Target, the IPT/TIG domain of human Plexin-B3: PSIDAVEPLTGPPEGGLALTILGSNLGRAFADVQYAVSVASRPCNPEPSLYRTSARIVCVTSPAPNGTTGPVRVAIKSQPPGISSQHFTYQ

Starting antibody Fv: VH: EVQLVQSGAEVKKPGSSVKVSCKASGGSIRFDFISWVRQAPGQGLEWMGGILPLFDEANYAQKFQGRVTITADESTSTAYMELSSLRSEDTAVYYCARISLVLDEPPEDYVSWGQGTLVTVSS VL: NFMLTQPHSVSESPGKTVTISCTRSSGNIGFGYIYWYQQRPGSAPTTVIYRNDERPSGVPDRFSGSIDSSSNSASLTISGLKTEDEADYYCQSLEIALLVIVFGGGTKLTVL

Folding the sequences together gives this model.
């Protein structure tokens, strides 16, 4: 997996943000990505209706403490993880 | 710096259509969200719709649904907006704008505005 | 379907500070980046703040943006007001997952 864009890079600590991830090799089917996405080490739950094979994942952020920061990570079975070049911050 | 250049001013009769172009230079539009925004005389900015060229995905404001078509051509880095069934109240300046979704852009390249295209609808 | 509400007009004296609010009617202000645009009569808008609080090259640091979760709003603050700051100011939200942009109604800033 490779991540080219993440929009936005910040969101509320309560979660519920629809986070858009654009890239390549982001799975061959939704089942590959259903549990593959984390944001600052917290789950981000993919939306099946907005998934575009290999190219786009839209996921809903989980709650985290204010100030929590870390990369967006897409970990697909048997592949090195994709890691965003910039960090997402809950704030 | 990515610059947006729009096609020239147009005078149209009621009931006709107009197609305005918006060409980007200095970068790709692949990871951009490209919007069309109009401004009638003395009025605020009104979003008409936008397109994500990567997936050829467009969305339109409800007011314009059915009358506007927005397209993009990545090979020429050009977006288009076509507005049909023109009325006198469609007289406005039409702007294109882009917002980059790419990580690590230079600060000046995250948002670009075109110069505007005056469309006048009169009999 | 949400609205962004701005005051219709604000005024302040040169050298002073003004804050223009942008309040989101439903859903969280943090669900999309906020952009601020300046527009003078007869000209295209120009960007003064992108991605909530960042300035493009060439925008003076007396322009700043912020988000306030408690009031569900964004703010543009202009300190050290100059007469050249007299313009219309628009906030804008982008929710890219929905492919939607919402503009505020605009605020006319007068510098007296």
């Amino acid at each position: 997996p490779s991540i080219d864009a993440v929009e936005p890079l910040t969101g509320p600590p309560e979660g519920g943000l629809a986070l858009t991830i654009l890239g390549s090799n982001l799975g061959r089917a939704f089942a590959d990505v259903q549990y593959a996405v984390s944001v600052a080490s917290r789950p981000c739950n993919p939306e099946p209706s907005l998934y575009r094979t290999s190219a786009r994942i839209v996921c809903v952020t989980s709650p985290a403490p204010n100030g929590t920061t870390g990369p967006v990570r897409v970990a697909i079975k048997s592949q090195p993880p994709g890691i965003s070049s910039q960090h997402f911050t809950y704030q | 710096e990515v610059q947006l250049v729009q096609s020239g001013a147009e005078v149209k009769k009621p009931g006709s259509s107009v197609k305005v172009s918006c060409k980007a230079s200095g970068g790709s539009i692949r990871f951009d969200f490209i919007s069309w925004v109009r401004q009638a005389p003395g009025q605020g900015l009104e979003w008409m719709g936008g397109i994500l060229p990567l997936f050829d995905e467009a969305n339109y404001a409800q007011k314009f649904q059915g009358r506007v078509t927005i397209t993009a051509d990545e090979s020429t880095s050009t977006a288009y907006m076509e507005l049909s069934s023109l009325r006198s109240e469609d007289t406005a300046v039409y702007y294109c704008a882009r917002i980059s979704l790419v990580l690590d852009e230079p600060p000046e390249d995250y948002v670009s505005w075109g110069q505007g295209t005056l469309v006048t609808v009169s009999s | 379907n949400f609205m962004l509400t701005q005051p219709h007009s604000v005024s302040e004296s040169p050298g002073k500070t003004v804050t223009i609010s942008c309040t989101r009617s439903s859903g969280n202000i943090g669900f999309g980046y906020i952009y601020w645009y300046q527009q003078r009569p007869g000209s295209a808008p120009t960007t003064v703040i992108y991605r909530n609080d960042e300035r493009p090259s060439g925008v003076p640091d007396r322009f700043s943006g912020s988000i306030d979760s408690s009031s569900n709003s964004a703010s543009l603050t202009i300190s050290g007001l100059k007469t050249e700051d007299e313009a219309d100011y628009y906030c804008q939200s982008l929710e890219i997952a929905l492919l939607v942009i919402v503009f505020g109604g605009g605020t006319k800033l007068t510098v007296l």

The site runs along the target's Asp4 to Pro12, where acidic Glu7 lies among mostly nonpolar neighbours. It also takes in Gly16 to Leu22, a basic patch at Arg52 and Arg56, and the loop around Gln86. Binder residues carry H: for the heavy chain or L: for the light chain, target residues have no prefix, and numbering is sequential along each chain. Every structure and every verdict on binding here comes from prediction, not measurement.

Round 1. In CDR-H2, H:Phe55 rests against Leu22, Arg52, Ala55 and Arg56, while H:Val102 in CDR-H3 only grazes Asp4 and Ala5. How do H:p.Phe55Leu and H:p.Val102Leu together compare with the start?

Result: The pair ranks higher and becomes the working design. H:Leu55 keeps just the arginine contacts, and H:Leu102 settles against Asp4. Nearby, H:Leu101 reaches Leu22 and the H:Leu103 backbone hydrogen-bonds to Gln86, though H:Glu57 stops packing against Arg52. CDR-H3 may be better seated, but neither mutation can be credited alone.

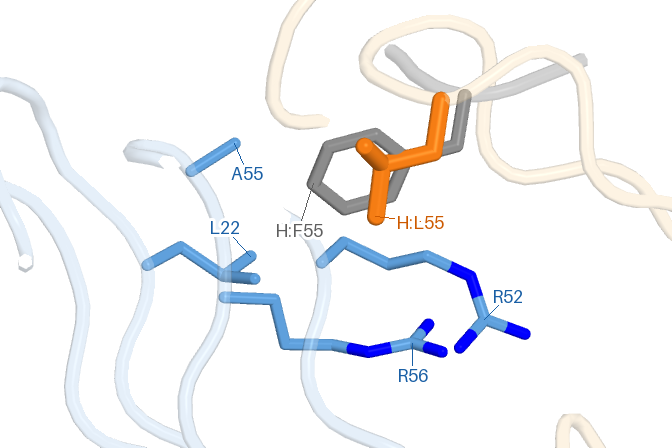
H:p.Phe55Leu with Leu22, Arg52, Ala55 and Arg56, showing the old side chain in gray, the new one in orange and target residues in blue. In every panel, a dashed line is a polar contact in that particular model; a bond that most other predictions lack is treated as absent in the text.

Round 2. H:Asp104 in CDR-H3 hydrogen-bonds to Ser85 and Gln86. What does H:p.Asp104Ser do?

Result: The design ranks slightly higher, and the mutation is carried forward. Serine makes no lasting target contact, but H:Leu103 now lies against Ser84 and Gln86, and H:Leu52 meets Leu22. Burying a charge is costly, so the aspartate's hydrogen bonds may have brought little net benefit.

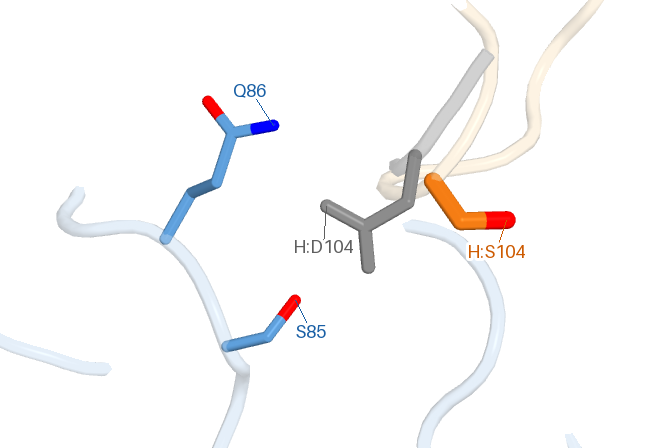
H:p.Asp104Ser with the target's Ser85 and Gln86.

Round 3. L:Phe31 in CDR-L1 covers Pro12, Gly16 and Leu17. What follows when L:p.Phe31Tyr adds a hydroxyl?

Result: The ranking hardly moves, and the working design keeps phenylalanine. Tyrosine covers the same residues, while the contacts of H:Leu52 with Leu22 and H:Leu103 with Ser84 lapse. The shared ring probably does the work on this nonpolar patch.

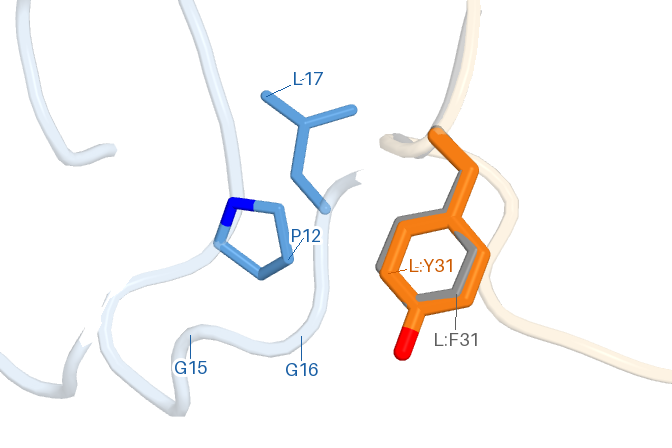
L:p.Phe31Tyr beside the target's Pro12, Gly15, Gly16 and Leu17.

Round 4. H:Leu55 leans on Arg52 and Arg56. How does H:p.Leu55Asn, similar in size but polar, fare?

Result: It ranks far lower, so leucine stays. Asparagine scarcely reaches either arginine, although H:Leu54 picks up Ala55. The position seems to need a hydrophobic group that can lie along the arginines' hydrocarbon stems, despite their charged tips.

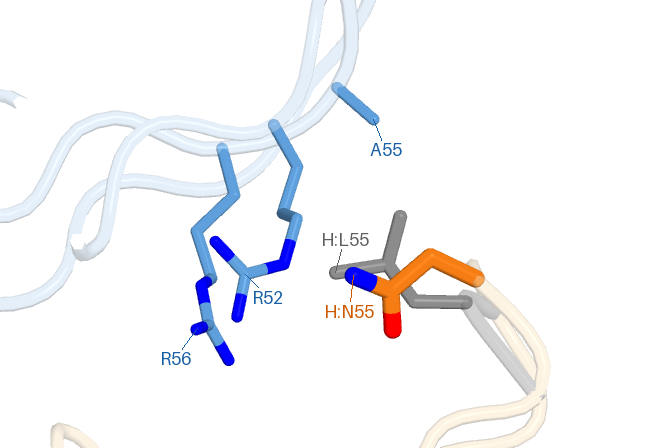
H:p.Leu55Asn with the target's Arg52, Ala55 and Arg56.

Round 5. L:Ala97 in CDR-L3 touches Val58 and hydrogen-bonds through its backbone to Thr20. Where does L:p.Ala97Trp place the design?

Result: About level with the working design, which retains alanine. Tryptophan spreads over Ala18, Leu50 and Val58, but the bond to Thr20 is gone. The added nonpolar contact may merely offset the cost of fitting a large ring.

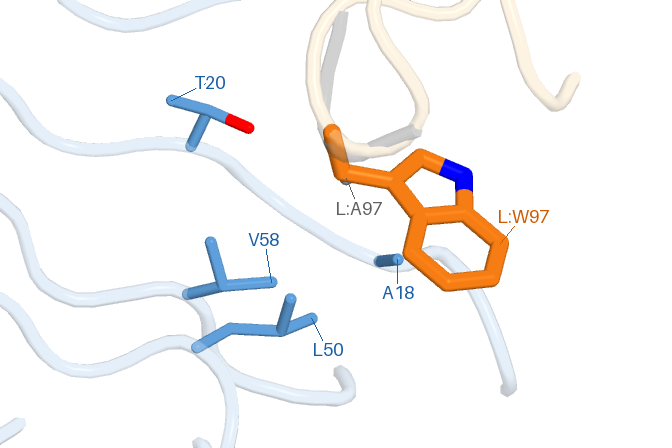
L:p.Ala97Trp near the target's Ala18, Thr20, Leu50 and Val58.

Round 6. L:Tyr33 in CDR-L1 sits against Glu7, Pro8 and Thr10 and hydrogen-bonds to the Leu9 backbone, while L:Ala97 contacts Thr20 and Val58. What comes of combining L:p.Tyr33Lys and L:p.Ala97Tyr?

Result: The combination ranks far lower, and neither mutation is kept. The modelled complex is too uncertain for its contacts to be read, and this round alone cannot assign the loss to either change.

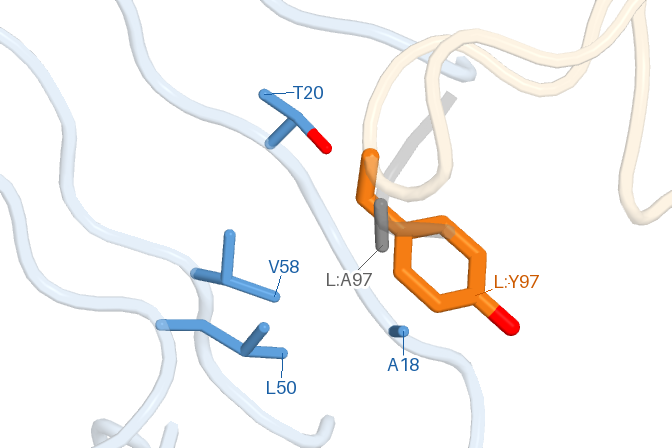
L:p.Ala97Tyr with the target's Ala18, Thr20, Leu50 and Val58.

Round 7. With L:Tyr33 still lying along Glu7 to Thr10, what is the effect of L:p.Tyr33Met alone?

Result: Methionine ranks far lower and is set aside. It touches Pro8 and Thr10 but gives up Glu7 and the hydrogen bond to Leu9. Elsewhere L:Arg51 gains a salt bridge to Glu7, L:Ala97 trades Val58 for Ala18, and H:Leu103 leaves Ser84. A plausible cause is that methionine fills the space without offering a hydrogen-bond donor.

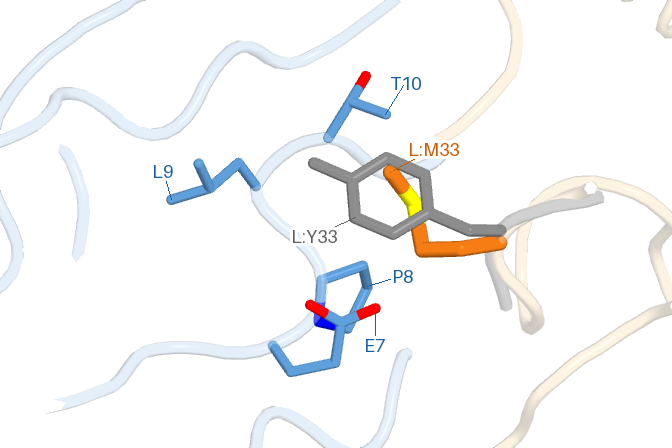
L:p.Tyr33Met alongside the target's Glu7, Pro8, Leu9 and Thr10.

Round 8. L:Phe31 covers Pro12, Gly16 and Leu17, and L:Leu94 in CDR-L3 just brushes Glu7. How does the design respond to L:p.Phe31Trp with L:p.Leu94Lys?

Result: It ranks far lower, leaving the working design unchanged. Lysine lies against Glu7 and forms a salt bridge with it, but tryptophan holds only Leu17. L:Asn28 also loses Pro12, and H:Leu52 loses Leu22. The larger ring may fit the Pro12 patch poorly, or the lysine may be costly to bury; the effects cannot be separated.

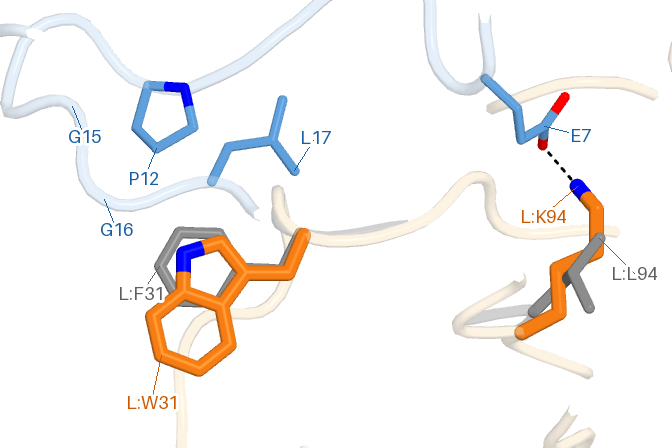
L:p.Phe31Trp and L:p.Leu94Lys with the target's Glu7, Pro12, Gly15, Gly16 and Leu17.

Round 9. L:Tyr33 contacts Glu7, Pro8, Thr10 and the backbone of Leu9. What happens with L:p.Tyr33Ser?

Result: Serine ranks higher and joins the working design. It hydrogen-bonds to Glu7, which also gains a salt bridge from L:Arg51 and packing from L:Leu94, while L:Ala97 slips off Val58. The same bridge appears with methionine, so it cannot explain the gain alone. More likely a hydroxyl suits this position, and a short side chain presents it to Glu7 while leaving room for neighbours.

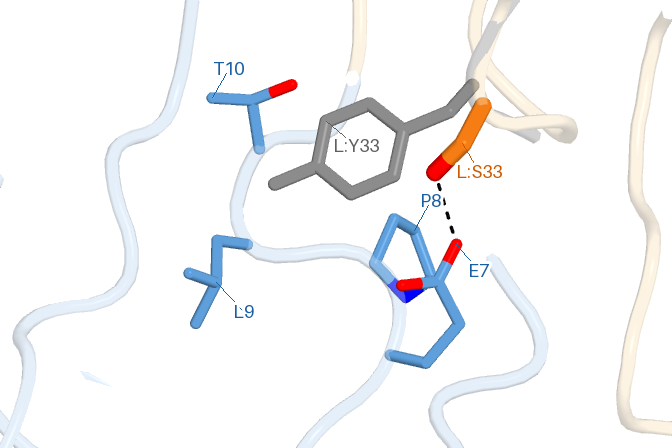
L:p.Tyr33Ser alongside the target's Glu7, Pro8, Leu9 and Thr10.

Round 10. L:Arg51 in CDR-L2 now pairs its charge with Glu7. How does L:p.Arg51Tyr compare?

Result: The variant ranks far lower, and arginine remains. Tyrosine touches Glu7, Pro8 and Leu9 and hydrogen-bonds to Glu7 and the Leu9 backbone. However, L:Leu94 leaves Glu7, H:Leu102 leaves Asp4, and the backbone bond to Gln86 passes from H:Leu103 to H:Ser104. The lost positive charge and the rearranged CDR-H3 contacts may together outweigh what the ring adds.

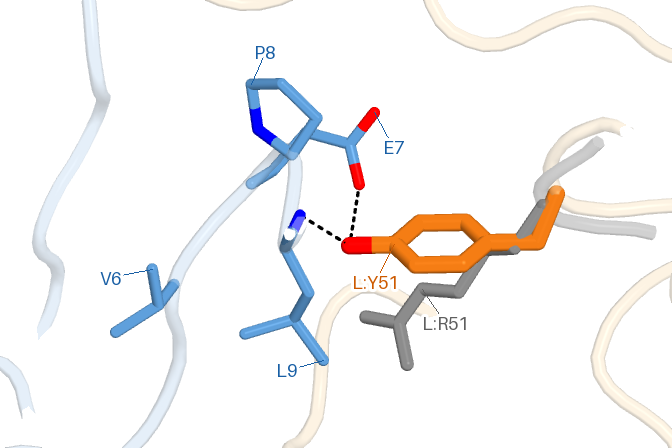
L:p.Arg51Tyr with the target's Val6, Glu7, Pro8 and Leu9.

Round 11. H:Leu102 rests on Asp4. What does removing its side chain through H:p.Leu102Gly do?

Result: Glycine ranks lower and is not adopted. It makes only glancing contact with Asp4 and Ala5, though L:Arg51 adds contacts with Leu9 and the Val6 backbone. Lost packing and a more flexible CDR-H3 are both likely contributors.

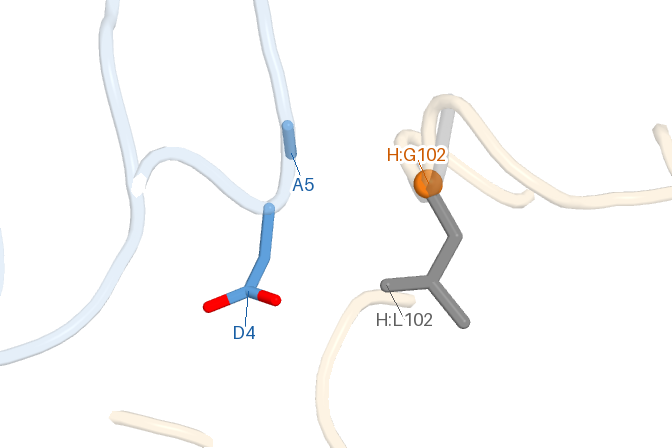
H:p.Leu102Gly beside the target's Asp4 and Ala5.

Round 12. H:Leu101 in CDR-H3 touches Glu7 and Leu22, and L:Phe31 lies over Pro12, Gly16 and Leu17. Where do H:p.Leu101Tyr and L:p.Phe31Leu together rank?

Result: Far lower, so both are dropped. The prediction yields no reliable arrangement of the complex, and contacts cannot explain the fall. Crowding at H:101 and loss of the ring at L:31 are possibilities, but neither is tested alone.

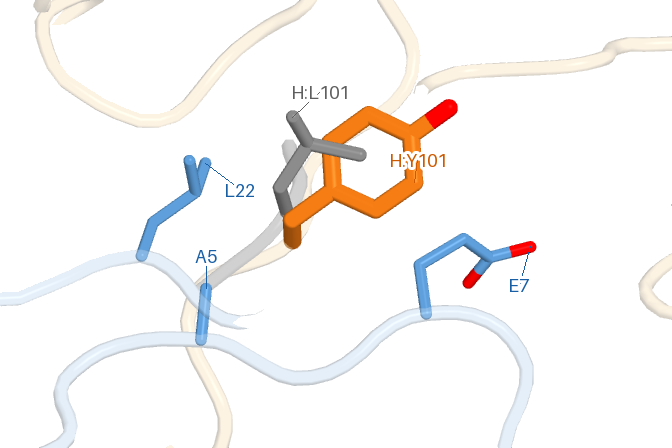
H:p.Leu101Tyr with the target's Ala5, Glu7 and Leu22.

Round 13. H:Leu103 in CDR-H3 nestles among Asp4, Ala5, Val6, Leu9, Ser84 and Gln86, and its backbone hydrogen-bonds to Gln86 and the Asp4 backbone. What is the outcome of H:p.Leu103Tyr?

Result: With tyrosine the design ranks lower, and leucine is retained. The new residue touches Leu9 and Gln86 and hydrogen-bonds to Glu7, but the backbone bonds disappear. Glu7 loses H:Leu101 and its bridge to L:Arg51, and Asp4 loses H:Leu102, while L:Ala97 gains Ala18, Thr20 and Val58. The ring is probably too large for the leucine's niche and displaces the loop.

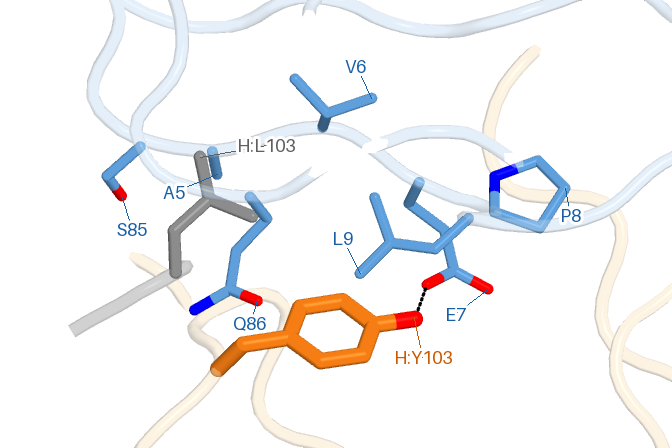
H:p.Leu103Tyr with the target's Ala5 to Leu9, Ser85 and Gln86.

Round 14. L:Ala97 now only skims Ala18, Thr20, Leu50 and Val58. How does L:p.Ala97Tyr fare by itself?

Result: The ranking is essentially unchanged, and alanine stays. Tyrosine lies against Ala18 and Val58, while the salt bridge between L:Arg51 and Glu7 is lost, again suggesting that this bridge alone does not set the rank. The tolerance for tyrosine points to L:p.Tyr33Lys as the likelier cause in round 6, although the background differs at L:33.

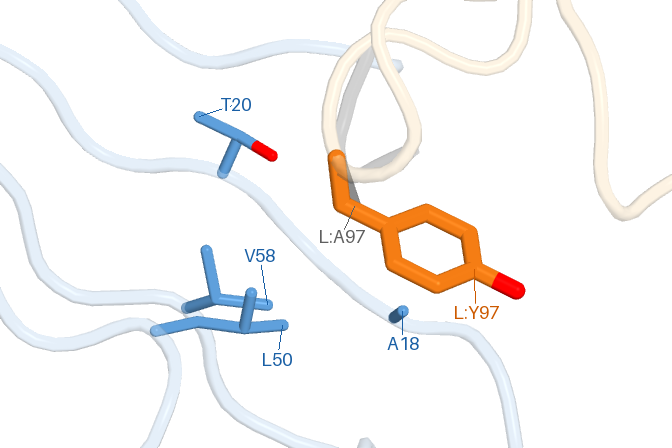
L:p.Ala97Tyr near the target's Ala18, Thr20, Leu50 and Val58.

The best design overall is that of round 9, carrying H:p.Phe55Leu, H:p.Val102Leu, H:p.Asp104Ser and L:p.Tyr33Ser. It ranks far higher than the start, and its interface is predicted with confidence.

Its sequence: VH: EVQLVQSGAEVKKPGSSVKVSCKASGGSIRFDFISWVRQAPGQGLEWMGGILPLLDEANYAQKFQGRVTITADESTSTAYMELSSLRSEDTAVYYCARISLLLSEPPEDYVSWGQGTLVTVSS VL: NFMLTQPHSVSESPGKTVTISCTRSSGNIGFGSIYWYQQRPGSAPTTVIYRNDERPSGVPDRFSGSIDSSSNSASLTISGLKTEDEADYYCQSLEIALLVIVFGGGTKLTVL

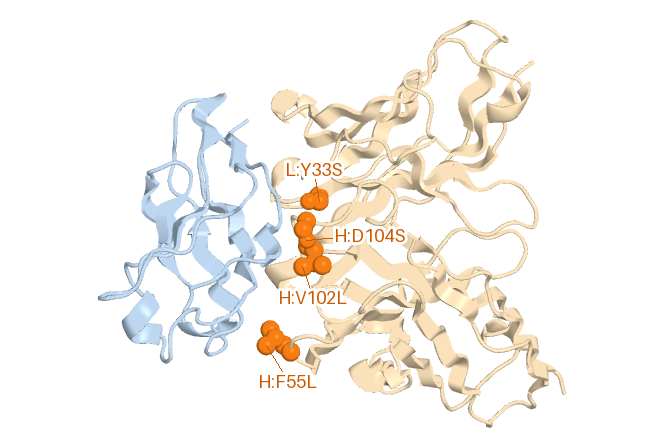
The whole final complex, with the target in pale blue, the binder in pale orange and side chains that differ from the start as orange spheres.

Against this target, the predictions favor leucines at H:101 to H:103, laid across Asp4 to Glu7, Leu9 and Leu22, with the H:103 backbone bonded to Asp4 and Gln86. Next to them, neutral serine at H:104 is slightly preferred to aspartate. The Arg52 and Arg56 patch suits a hydrophobic residue at H:55, while H:Glu57 pairs with its charges. Around Glu7, the favored arrangement is a small hydroxyl side chain at L:33 with arginine at L:51, flanked by L:Leu94 and L:Ile96. The Pro12 patch accepts phenylalanine or tyrosine at L:31, and large rings at L:97 are tolerated without benefit.

The predictions argue against asparagine at H:55, glycine at H:102, tyrosine at H:103 or L:51, and methionine or probably lysine at L:33. Tryptophan or leucine at L:31, lysine at L:94 and tyrosine at H:101 are suspect, though each appears only in a paired mutation. Throughout, a side chain that fits alongside its neighbours seems to matter more to predicted binding than one that adds contacts of its own.